Scientist: A tryptophan sits on a helix of our target, beside strands rich in arginine. The protein is a chalcone isomerase family member from an unclassified Thiomonas, possibly just one domain.

Target: MAASTSSSSPCVGRAERQARRGALLDGLACMVWPAFVPRARASVEAGHGAPACVARALPGARLSGSAELRWWGLDIYRAWLWVGPHGLDTSRLGAQAFALELRYARSLRGRDIADKSAELIARLGLGSPAQRRAWHASMRAMFPDVHAGDTLVGLYRPQPQGGGRSRFVFDGRVVGDIEGQDFAQAFFSIWLSPRTSEPALRQALLAGVEQAR

The binder is an antibody Fv, with heavy (HC) and light (LC) chains each numbered sequentially.

Starting binder: VH: DVQLQESGPSLVKPSQTLSLTCSVTGDSIALNDWSWIRKFPGNRLEYMGYVYFSGEIYYNPSLKSRISITRDTSKNQYYLDLNSVTTEDTATYYCANGHGVYWGQGTLVTVSA VL: DIVLTQSPATLSVTPGNSVSLSCRASQSIDVDLHWYQQKSHESPRLLIKYTDQLESGIPSRFRGRGRGTRFRLSINSVETEDFGMYFCQQSFDYPYTFGGGTKLEIK

A model of the two together, with the target as the first chain:
């Protein structure tokens, strides 16, 4: 009885690669990727003015610096740091008003931006576990989905009695506020802490406040 | 499905302490911001105080040394104590979340001898 | 404290007509102005946040506008369920404050 032998060497499943598209790996790439030479260190966009929400919230706002964040050669966003007339001390972010303006170069889901931000705050060791959970929930509730060309501004203003408020503005519309100096120190440290995962981005953003401050 | 409910006395004598409880269901008190607001006769509304999820608290300066707001996260409740009340503290007292989306039903407290 | 002045104190309107309520701030509050409705024996209900953002579940006949010191709430084609008190509230600086209210009543 001749045995029919079916030998099959299955080609390894190349079809599974579509389930792992790069978009699922990309979350909020601004927090994890190495630095680069900031291409647009203010000279390419010399006429770039403060967004209206920044100009109203920070009388006398001035540009400290700007830079692009790239990952694997892909532009993710361009960032601008706006400071008040007295500059910014990054060891005490909750003490001074400032704004971080991001113009995205690609689509990201708001929930992925919030999840990555929470992860990076935790890696910096900032906030208690309860604070981080509450911050994470707030960011997930308010951060919008973004597409190329969209602008998200994080605006911080201290309050006279202590404390302060971080405001998020998407294309000119307020999408939420998060109260507290602790949140501002934690969230904006993603870009501005000496322990940031993106030290060249930090250096470019802080160029206008002089490192001796 | 977040719900808040005030409870406490409806009548308090002058110079005593007014103590109210807000019971919260459908949300965790530790993960949100909360406030106490009162409405006087004549429809004037006043924020009394605001507690952040961080535990930071802002009190209305007009109430500064008389007011205390505290939380018990294990009971999912937060509290108002207002010391040394006078008849001018007669009002309907509300608890609310920090963004003003969810309010309790309100409890009328009368301060009278 | 930031004072919010609402006018008029009372509006009488026939259902189906439109109204506009004013709120003026004693200093610039940018867009940090919110509108509440309160009917008799009910708690305040948030209608509009940050000047012009309609809260979830609020009918589109409610609209807000303004910036700085001058704000308005419009109700197009008032319905019978719209009668009651309307308050503006600012969240620009502590303490947060409310306006004195506008009563919307049936003509």
């Amino acid at each position: 009885m001749a045995a029919s032998t079916s030998s099959s060497s299955p080609c390894v499943g190349r079809a599974e690669r579509q389930a792992r598209r790069g978009a699922l790996l990309d979350g909020l790439a601004c927090m994890v990727w190495p630095a680069f030479v900031p291409r647009a260190r203010a000279s390419v966009e010399a006429g770039h003015g403060a967004p209206a929400c920044v100009a109203r919230a920070l009388p006398g706002a001035r540009l400290s610096g700007s830079a692009e964040l790239r990952w694997w050669g892909l532009d993710i966003y361009r960032a601008w740091l706006w400071v008040g007339p007295h500059g910014l001390d990054t060891s005490r972010l909750g003490a001074q008003a400032f704004a971080l303006e991001l113009r995205y170069a690609r689509s990201l889901r708001g929930r992925d931006i919030a999840d990555k931000s929470a992860e990076l705050i935790a890696r910096l060791g900032l906030g208690s576990p309860a604070q981080r959970r509450a911050w994470h929930a707030s960011m997930r509730a308010m951060f919008p989905d973004v597409h190329a060309g969209d602008t998200l501004v994080g605006l911080y203003r201290p309050q006279p009695q202590g404390g302060g408020r971080s405001r998020f503005v998407f294309d000119g519309r307020v999408v939420g506020d998060i109260e507290g100096q602790d949140f501002a120190q934690a969230f904006f440290s993603i870009w501005l802490s000496p322990r940031t995962s993106e030290p060249a981005l930090r250096q470019a953003l802080l160029a206008g406040v002089e490192q001796a401050r | 499905d977040v719900q808040l409910q005030e409870s406490g006395p409806s009548l308090v004598k002058p110079s005593q302490t007014l103590s109210l409880t807000c019971s919260v269901t459908g949300d965790s008190i530790a993960l949100n911001d909360w406030s106490w607001i009162r409405k006087f006769p004549g429809n004037r509304l006043e924020y009394m105080g605001y507690v952040y999820f961080s535990g930071e608290i802002y009190y209305n300066p007009s109430l500064k040394s008389r007011i205390s707001i505290t939380r018990d996260t294990s009971k999912n409740q937060y509290y108002l104590d207002l010391n040394s009340v006078t008849t001018e503290d007669t009002a309907t007292y509300y608890c609310a979340n920090g963004h003003g989306v969810y309010w309790g039903q309100g409890t009328l407290v009368t301060v009278s001898a | 404290d930031i004072v919010l002045t609402q006018s008029p104190a009372t509006l009488s309107v026939t259902p189906g007509n439109s109204v506009s309520l004013s709120c003026r701030a004693s200093q610039s509050i940018d867009v940090d102005l919110h509108w509440y409705q309160q009917k008799s024996h009910e708690s305040p209900r948030l209608l509009i946040k940050y000047t012009d953002q309609l809260e979830s579940g609020i009918p589109s006949r409610f609209r807000g506008r303004g910036r700085g010191t001058r704000f308005r709430l419009s109700i197009n084609s008032v319905e019978t369920e719209d009668f009651g008190m309307y308050f503006c509230q600012q969240s620009f600086d502590y303490p947060y404050t409310f306006g004195g209210g506008t009563k919307l009543e049936i003509k």

Colleague: Every structure and outcome here is computed, and none is measured. The starting Fv has no reliably predicted position on the target.

Scientist: What does HC Y58N do in CDR-H2?

Colleague: It scores about level with the parent sequence, which stays. Trading the aromatic ring for a small amide leaves the placement uncertain.

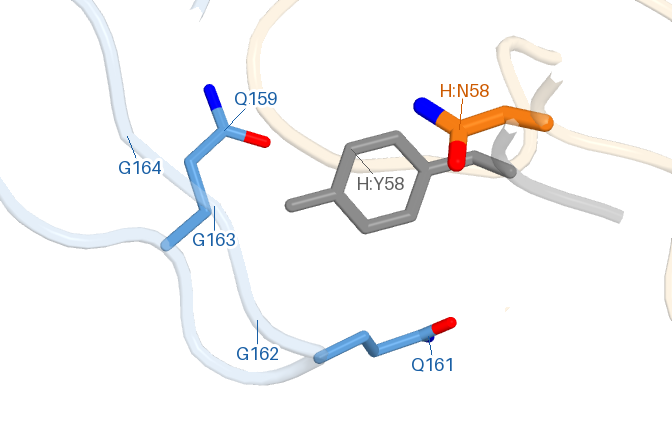
HC Y58N near target Gln159 and Gln161, with the old side chain gray, the new one orange and target residues blue, as in all close-ups. Only one of the repeated predictions is pictured each time, with dashes for its possible hydrogen bonds; the description keeps to bonds found in a majority of the models.

Scientist: And HC Y50D, in the same loop?

Colleague: The score hardly moves, and the substitution is dropped. An acid might suit an arginine-rich surface, but this one yields no dependable pose.

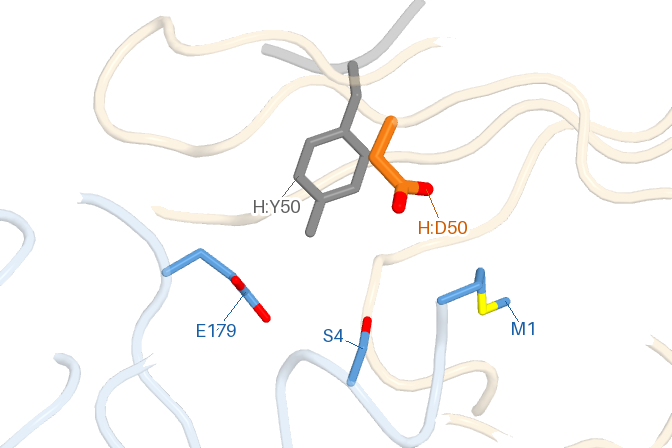
HC Y50D with target Met1, Ser4 and Glu179.

Scientist: What about LC Q53Y in CDR-L2?

Colleague: That mutant ties, roughly, with the parent sequence and is not kept. Tyrosine offers more surface for packing, yet the Fv remains unsettled.

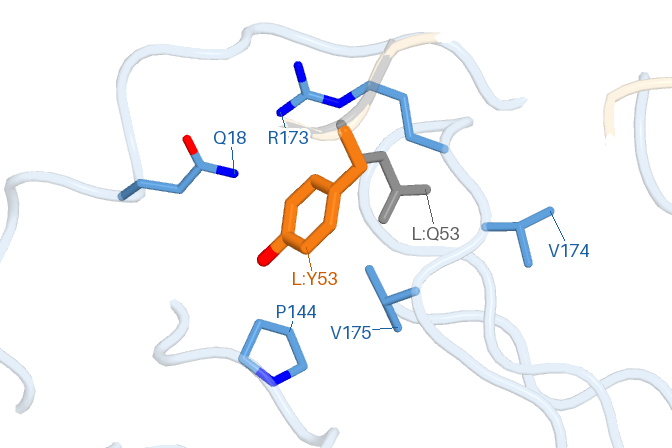
LC Q53Y, the old binder overlaid on the new pose, near target Arg173 and Val174.

Scientist: How does LC D30F fare in CDR-L1?

Colleague: It scores below the parent sequence and is discarded. A negative charge gives way to a hydrophobic ring, but with neither version placed confidently, contacts cannot explain the drop.

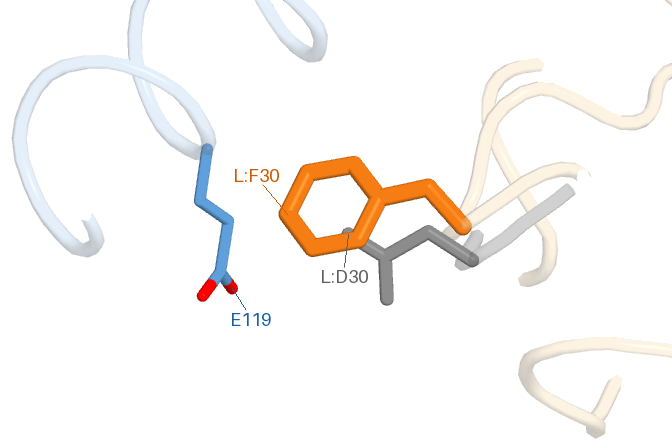
LC D30F, the old binder overlaid on the new pose, with target Glu119.

Scientist: Suppose we pair HC L31I in CDR-H1 with LC F92A in CDR-L3?

Colleague: Together they score much like the parent sequence, so neither is retained. Reshaping one hydrophobic side chain and trimming another still gives no clear interface.

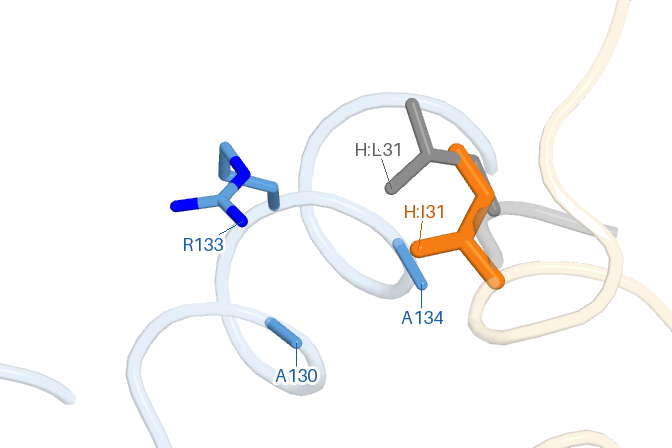
HC L31I beside target Ala130, Arg133 and Ala134.

Scientist: What happens with LC D93N in CDR-L3?

Colleague: It scores far above the parent sequence and takes its place. A confident pose appears, with LC Asn93 hydrogen bonding to Arg157 on a target strand. Asparagine is about the size of aspartate, but is neutral and can donate hydrogen bonds as well as accept them. Simple charge pairing would favor aspartate beside arginine, so that one contact does not fully explain the gain.

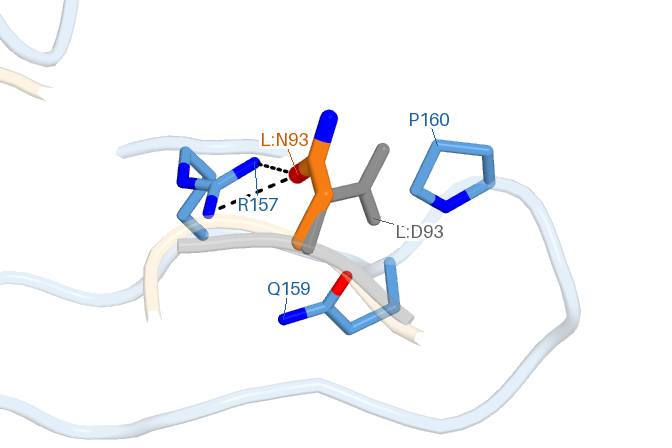
LC D93N with target Arg157, Gln159 and Pro160.

Scientist: With Asn93 in the LC, what do LC D32K and LC Y94H do together?

Colleague: The mutant scores far below the parent sequence and is set aside. LC Asp32, in CDR-L1, forms salt bridges with target Arg165 and Arg167, which lysine would probably repel. LC Tyr94, in CDR-L3, rests against target Gln159 and hydrogen bonds to Glu179, while also making a backbone hydrogen bond with Gln161. Histidine may be too short to do the same. The pose becomes unreliable, and either substitution could be responsible.

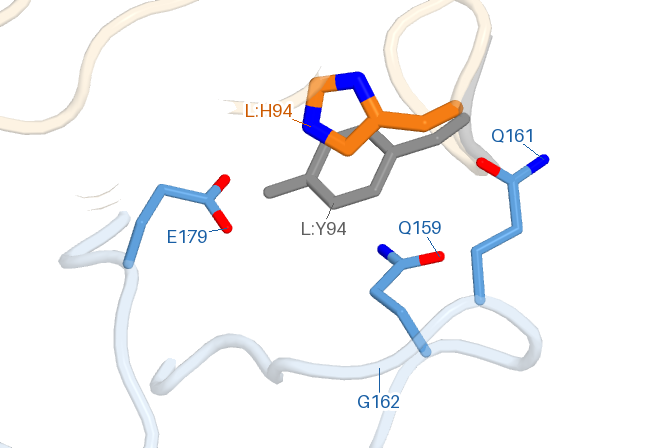
LC Y94H, overlaid on the earlier pose, with target Gln159, Gln161 and Glu179.

Scientist: And HC F53Y with LC F92R?

Colleague: This pair scores far below the parent sequence, which we keep. HC Phe53, in CDR-H2, lies against Ala134 and Trp135 on the target helix. LC Phe92 packs against target Arg157 and shares a backbone hydrogen bond with it. The mutant adds a hydroxyl at one site and a positive charge at the other, and has no trustworthy pose. This comparison cannot separate their effects.

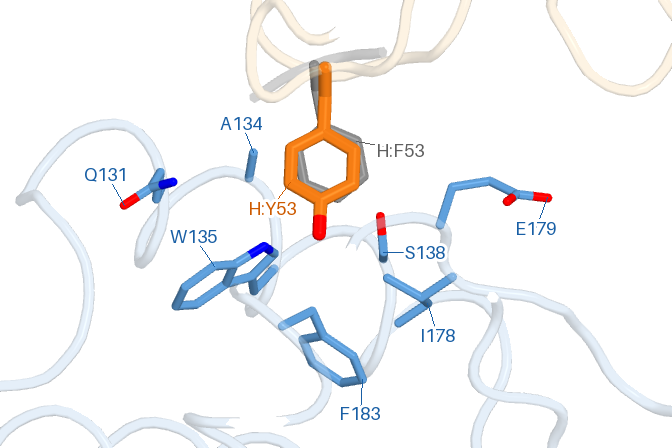
HC F53Y, overlaid on the earlier pose, near target Ala134, Trp135 and Glu179.

Scientist: What does LC N93Y give?

Colleague: A score far below the parent sequence, so asparagine stays. The hydrogen bond to target Arg157 disappears along with the confident placement. Tyrosine's polar group sits at the end of a long, rigid ring, probably ill placed to stand in for the amide.

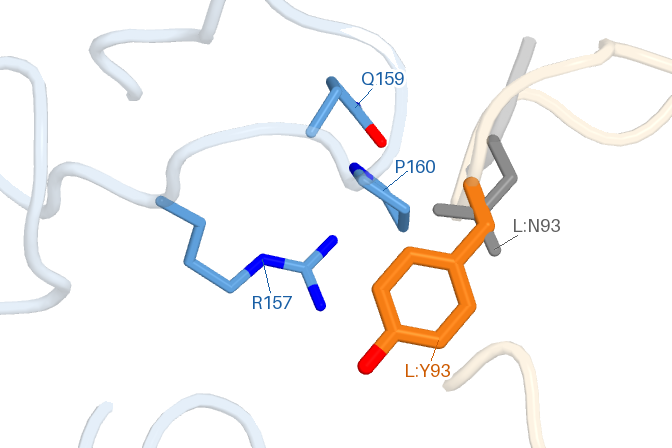
LC N93Y with target Arg157, Gln159 and Pro160.

Scientist: How about LC P95S, further along CDR-L3?

Colleague: It scores about even with the parent sequence and is not adopted. LC Pro95 only grazes target Gln161, and serine makes no consistent contact. The pose shifts, perhaps because the loop is less constrained without proline. LC Tyr94 gains packing on target Glu179 and a hydrogen bond to the Gly164 backbone. Meanwhile LC Asp32 loses its salt bridge with target Arg165, and LC Phe92 loses its contacts with Arg157. The changes appear to cancel.

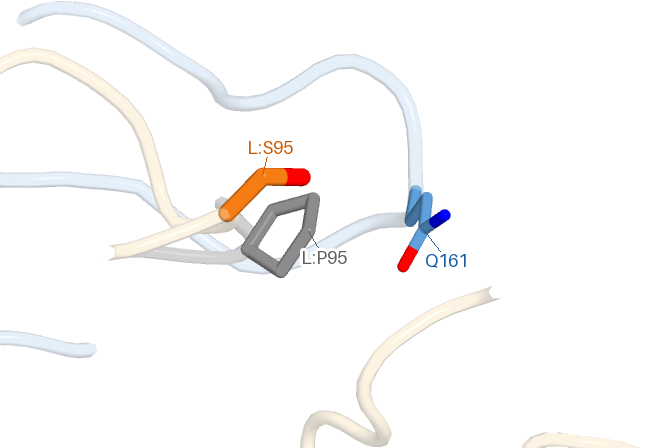
LC P95S beside target Gln161.

Scientist: What comes of HC F53W plus LC D30Y?

Colleague: They score far below the parent sequence, and both are dropped. No dependable pose remains. Tryptophan may be too bulky where HC Phe53 meets target Ala134 and Trp135. Tyrosine also cannot replace the salt bridge from LC Asp30 to Arg56 on a target helix. That fits the earlier decline with LC D30F, though neither substitution is isolated here.

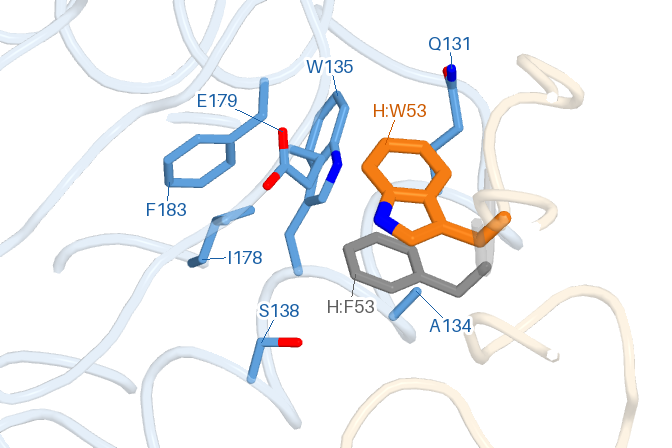
HC F53W near target Ala134, Trp135 and Ile178.

Scientist: And LC F92R alone?

Colleague: By itself it scores far below the parent sequence, so it is rejected. The ring that packs on target Arg157 becomes a positive side chain near several target arginines, and repulsion plausibly explains why the pose is lost. This substitution is enough to account for the earlier drop when paired with HC F53Y.

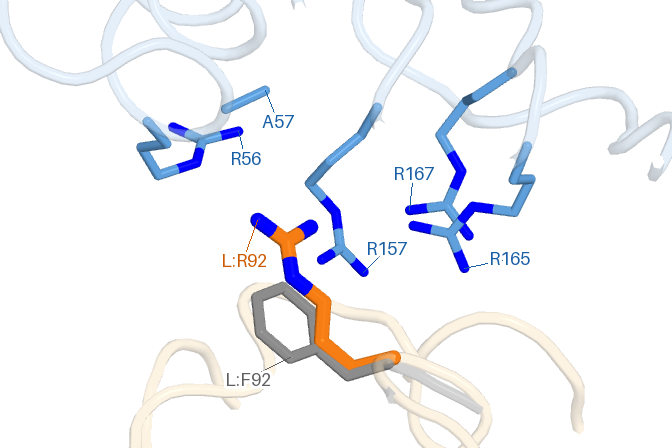
LC F92R, overlaid on the earlier pose, with target Arg157, Arg165 and Arg167.

Scientist: What about HC S54Y in CDR-H2?

Colleague: The score falls far below that of the parent sequence, and serine stays. HC Ser54 just brushes target Gln131, while the tyrosine mutant cannot be placed with confidence. Crowding is possible, but so slight a contact explains little.

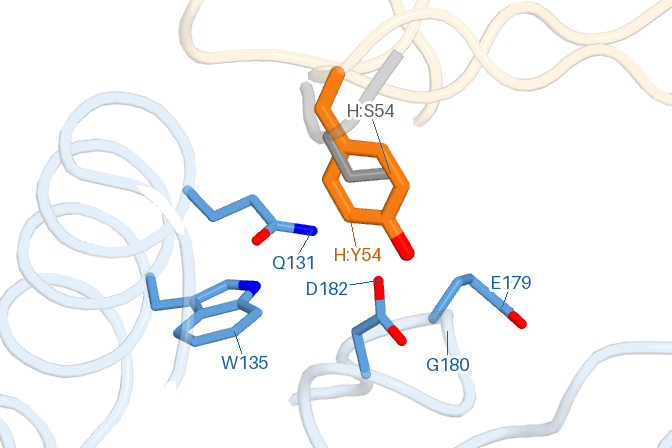
HC S54Y near target Gln131, Trp135 and Glu179.

Scientist: How does LC N93S compare?

Colleague: It scores far below the parent sequence and is not carried forward. The Fv loses its defined pose, and serine may be too short to reach target Arg157. With aspartate and tyrosine also doing poorly, the position seems to need both the length and the neutral amide of asparagine.

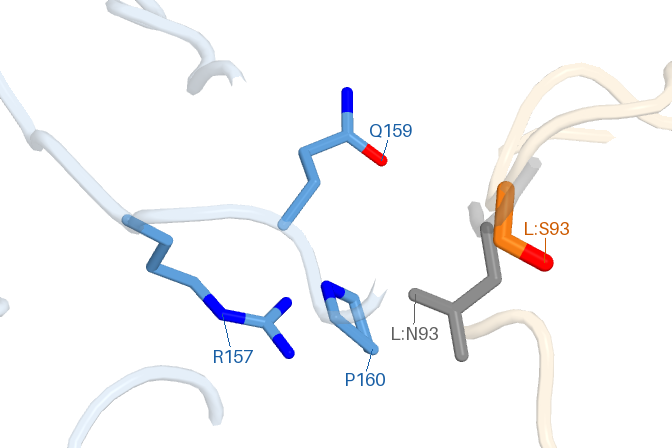
LC N93S with target Arg157, Gln159 and Pro160.

Scientist: What if HC F53Y comes with LC V31I in CDR-L1?

Colleague: That mutant scores far above the parent sequence and replaces it. HC Tyr53 keeps the packing against target Ala134 and Trp135, and adds hydrogen bonds to Trp135 and the Glu179 backbone. LC Val31 only skims target Val174, while the larger isoleucine also lightly touches Arg56 and Arg167.

Elsewhere, LC Tyr50 now packs against target Arg167, and LC Gln53 against Val174. LC Asp52 gives up a salt bridge with target Arg173, and LC Tyr96 a hydrogen bond to Glu179. The added hydroxyl is an appealing explanation, but neither substitution appears alone, so the credit belongs to the pair.

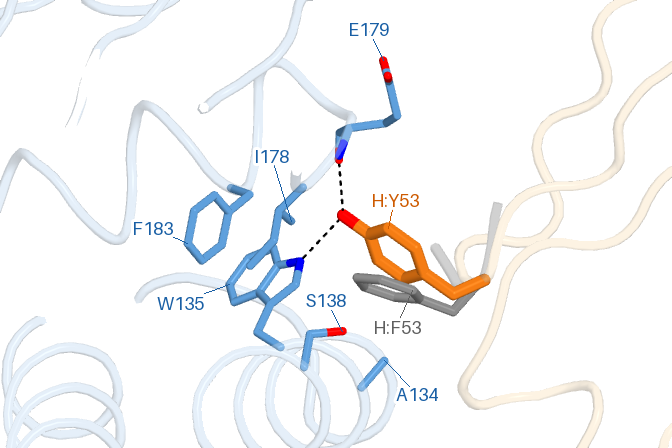
HC F53Y with target Ala134, Trp135, Ile178 and Glu179.

Scientist: On that background, what does LC F92W do?

Colleague: It scores above the parent sequence and is kept. Like phenylalanine, LC Trp92 packs on target Arg157 and shares a backbone hydrogen bond with it, and it adds another with Gln159. A broad, uncharged ring suits arginine's flat, positive end and may seat the loop better.

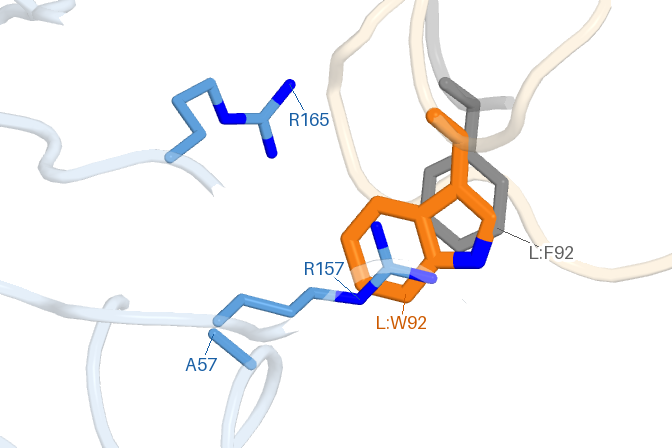
LC F92W with target Ala57, Arg157 and Arg165.

Scientist: Which design is best overall?

Colleague: That one, carrying HC F53Y with LC V31I, F92W and D93N. It scores far above the start, with a confidently predicted interface.

Final binder: VH: DVQLQESGPSLVKPSQTLSLTCSVTGDSIALNDWSWIRKFPGNRLEYMGYVYYSGEIYYNPSLKSRISITRDTSKNQYYLDLNSVTTEDTATYYCANGHGVYWGQGTLVTVSA VL: DIVLTQSPATLSVTPGNSVSLSCRASQSIDIDLHWYQQKSHESPRLLIKYTDQLESGIPSRFRGRGRGTRFRLSINSVETEDFGMYFCQQSWNYPYTFGGGTKLEIK

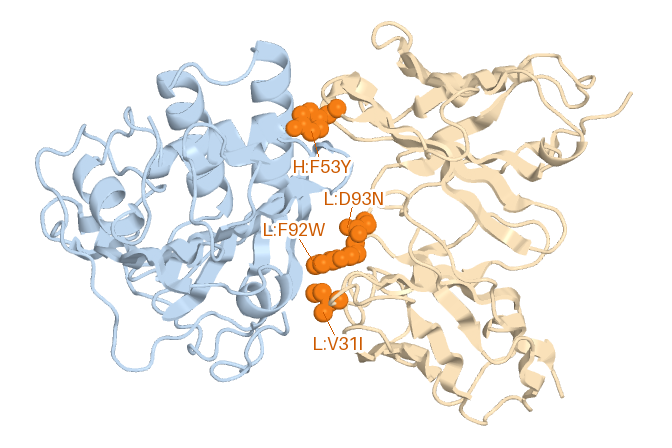
The whole final complex, with the target pale blue, the binder pale orange and side chains that differ from the start as orange spheres.

Scientist: So what does this target want from a binder?

Colleague: The predictions favor a large aromatic at LC 92 and asparagine at LC 93, both meeting target Arg157, with LC Tyr94 reaching Gln159 and Glu179. They favor keeping acids at LC 30, facing target Arg56, and LC 32, facing Arg165 and Arg167. Tyrosine at HC 53, together with isoleucine at LC 31, is preferred, its ring lying against target Trp135. In the modelled interface, LC Tyr50 and Gln53 also cover the target strands around Val174, while HC Tyr52 and Tyr58 meet Glu179 and Gln161.

For predicted binding, avoid arginine at LC 92, aspartate, serine or tyrosine at LC 93, and tyrosine at HC 54. Be wary of replacing the CDR-L1 acids with aromatic or positive side chains, though that evidence is less direct.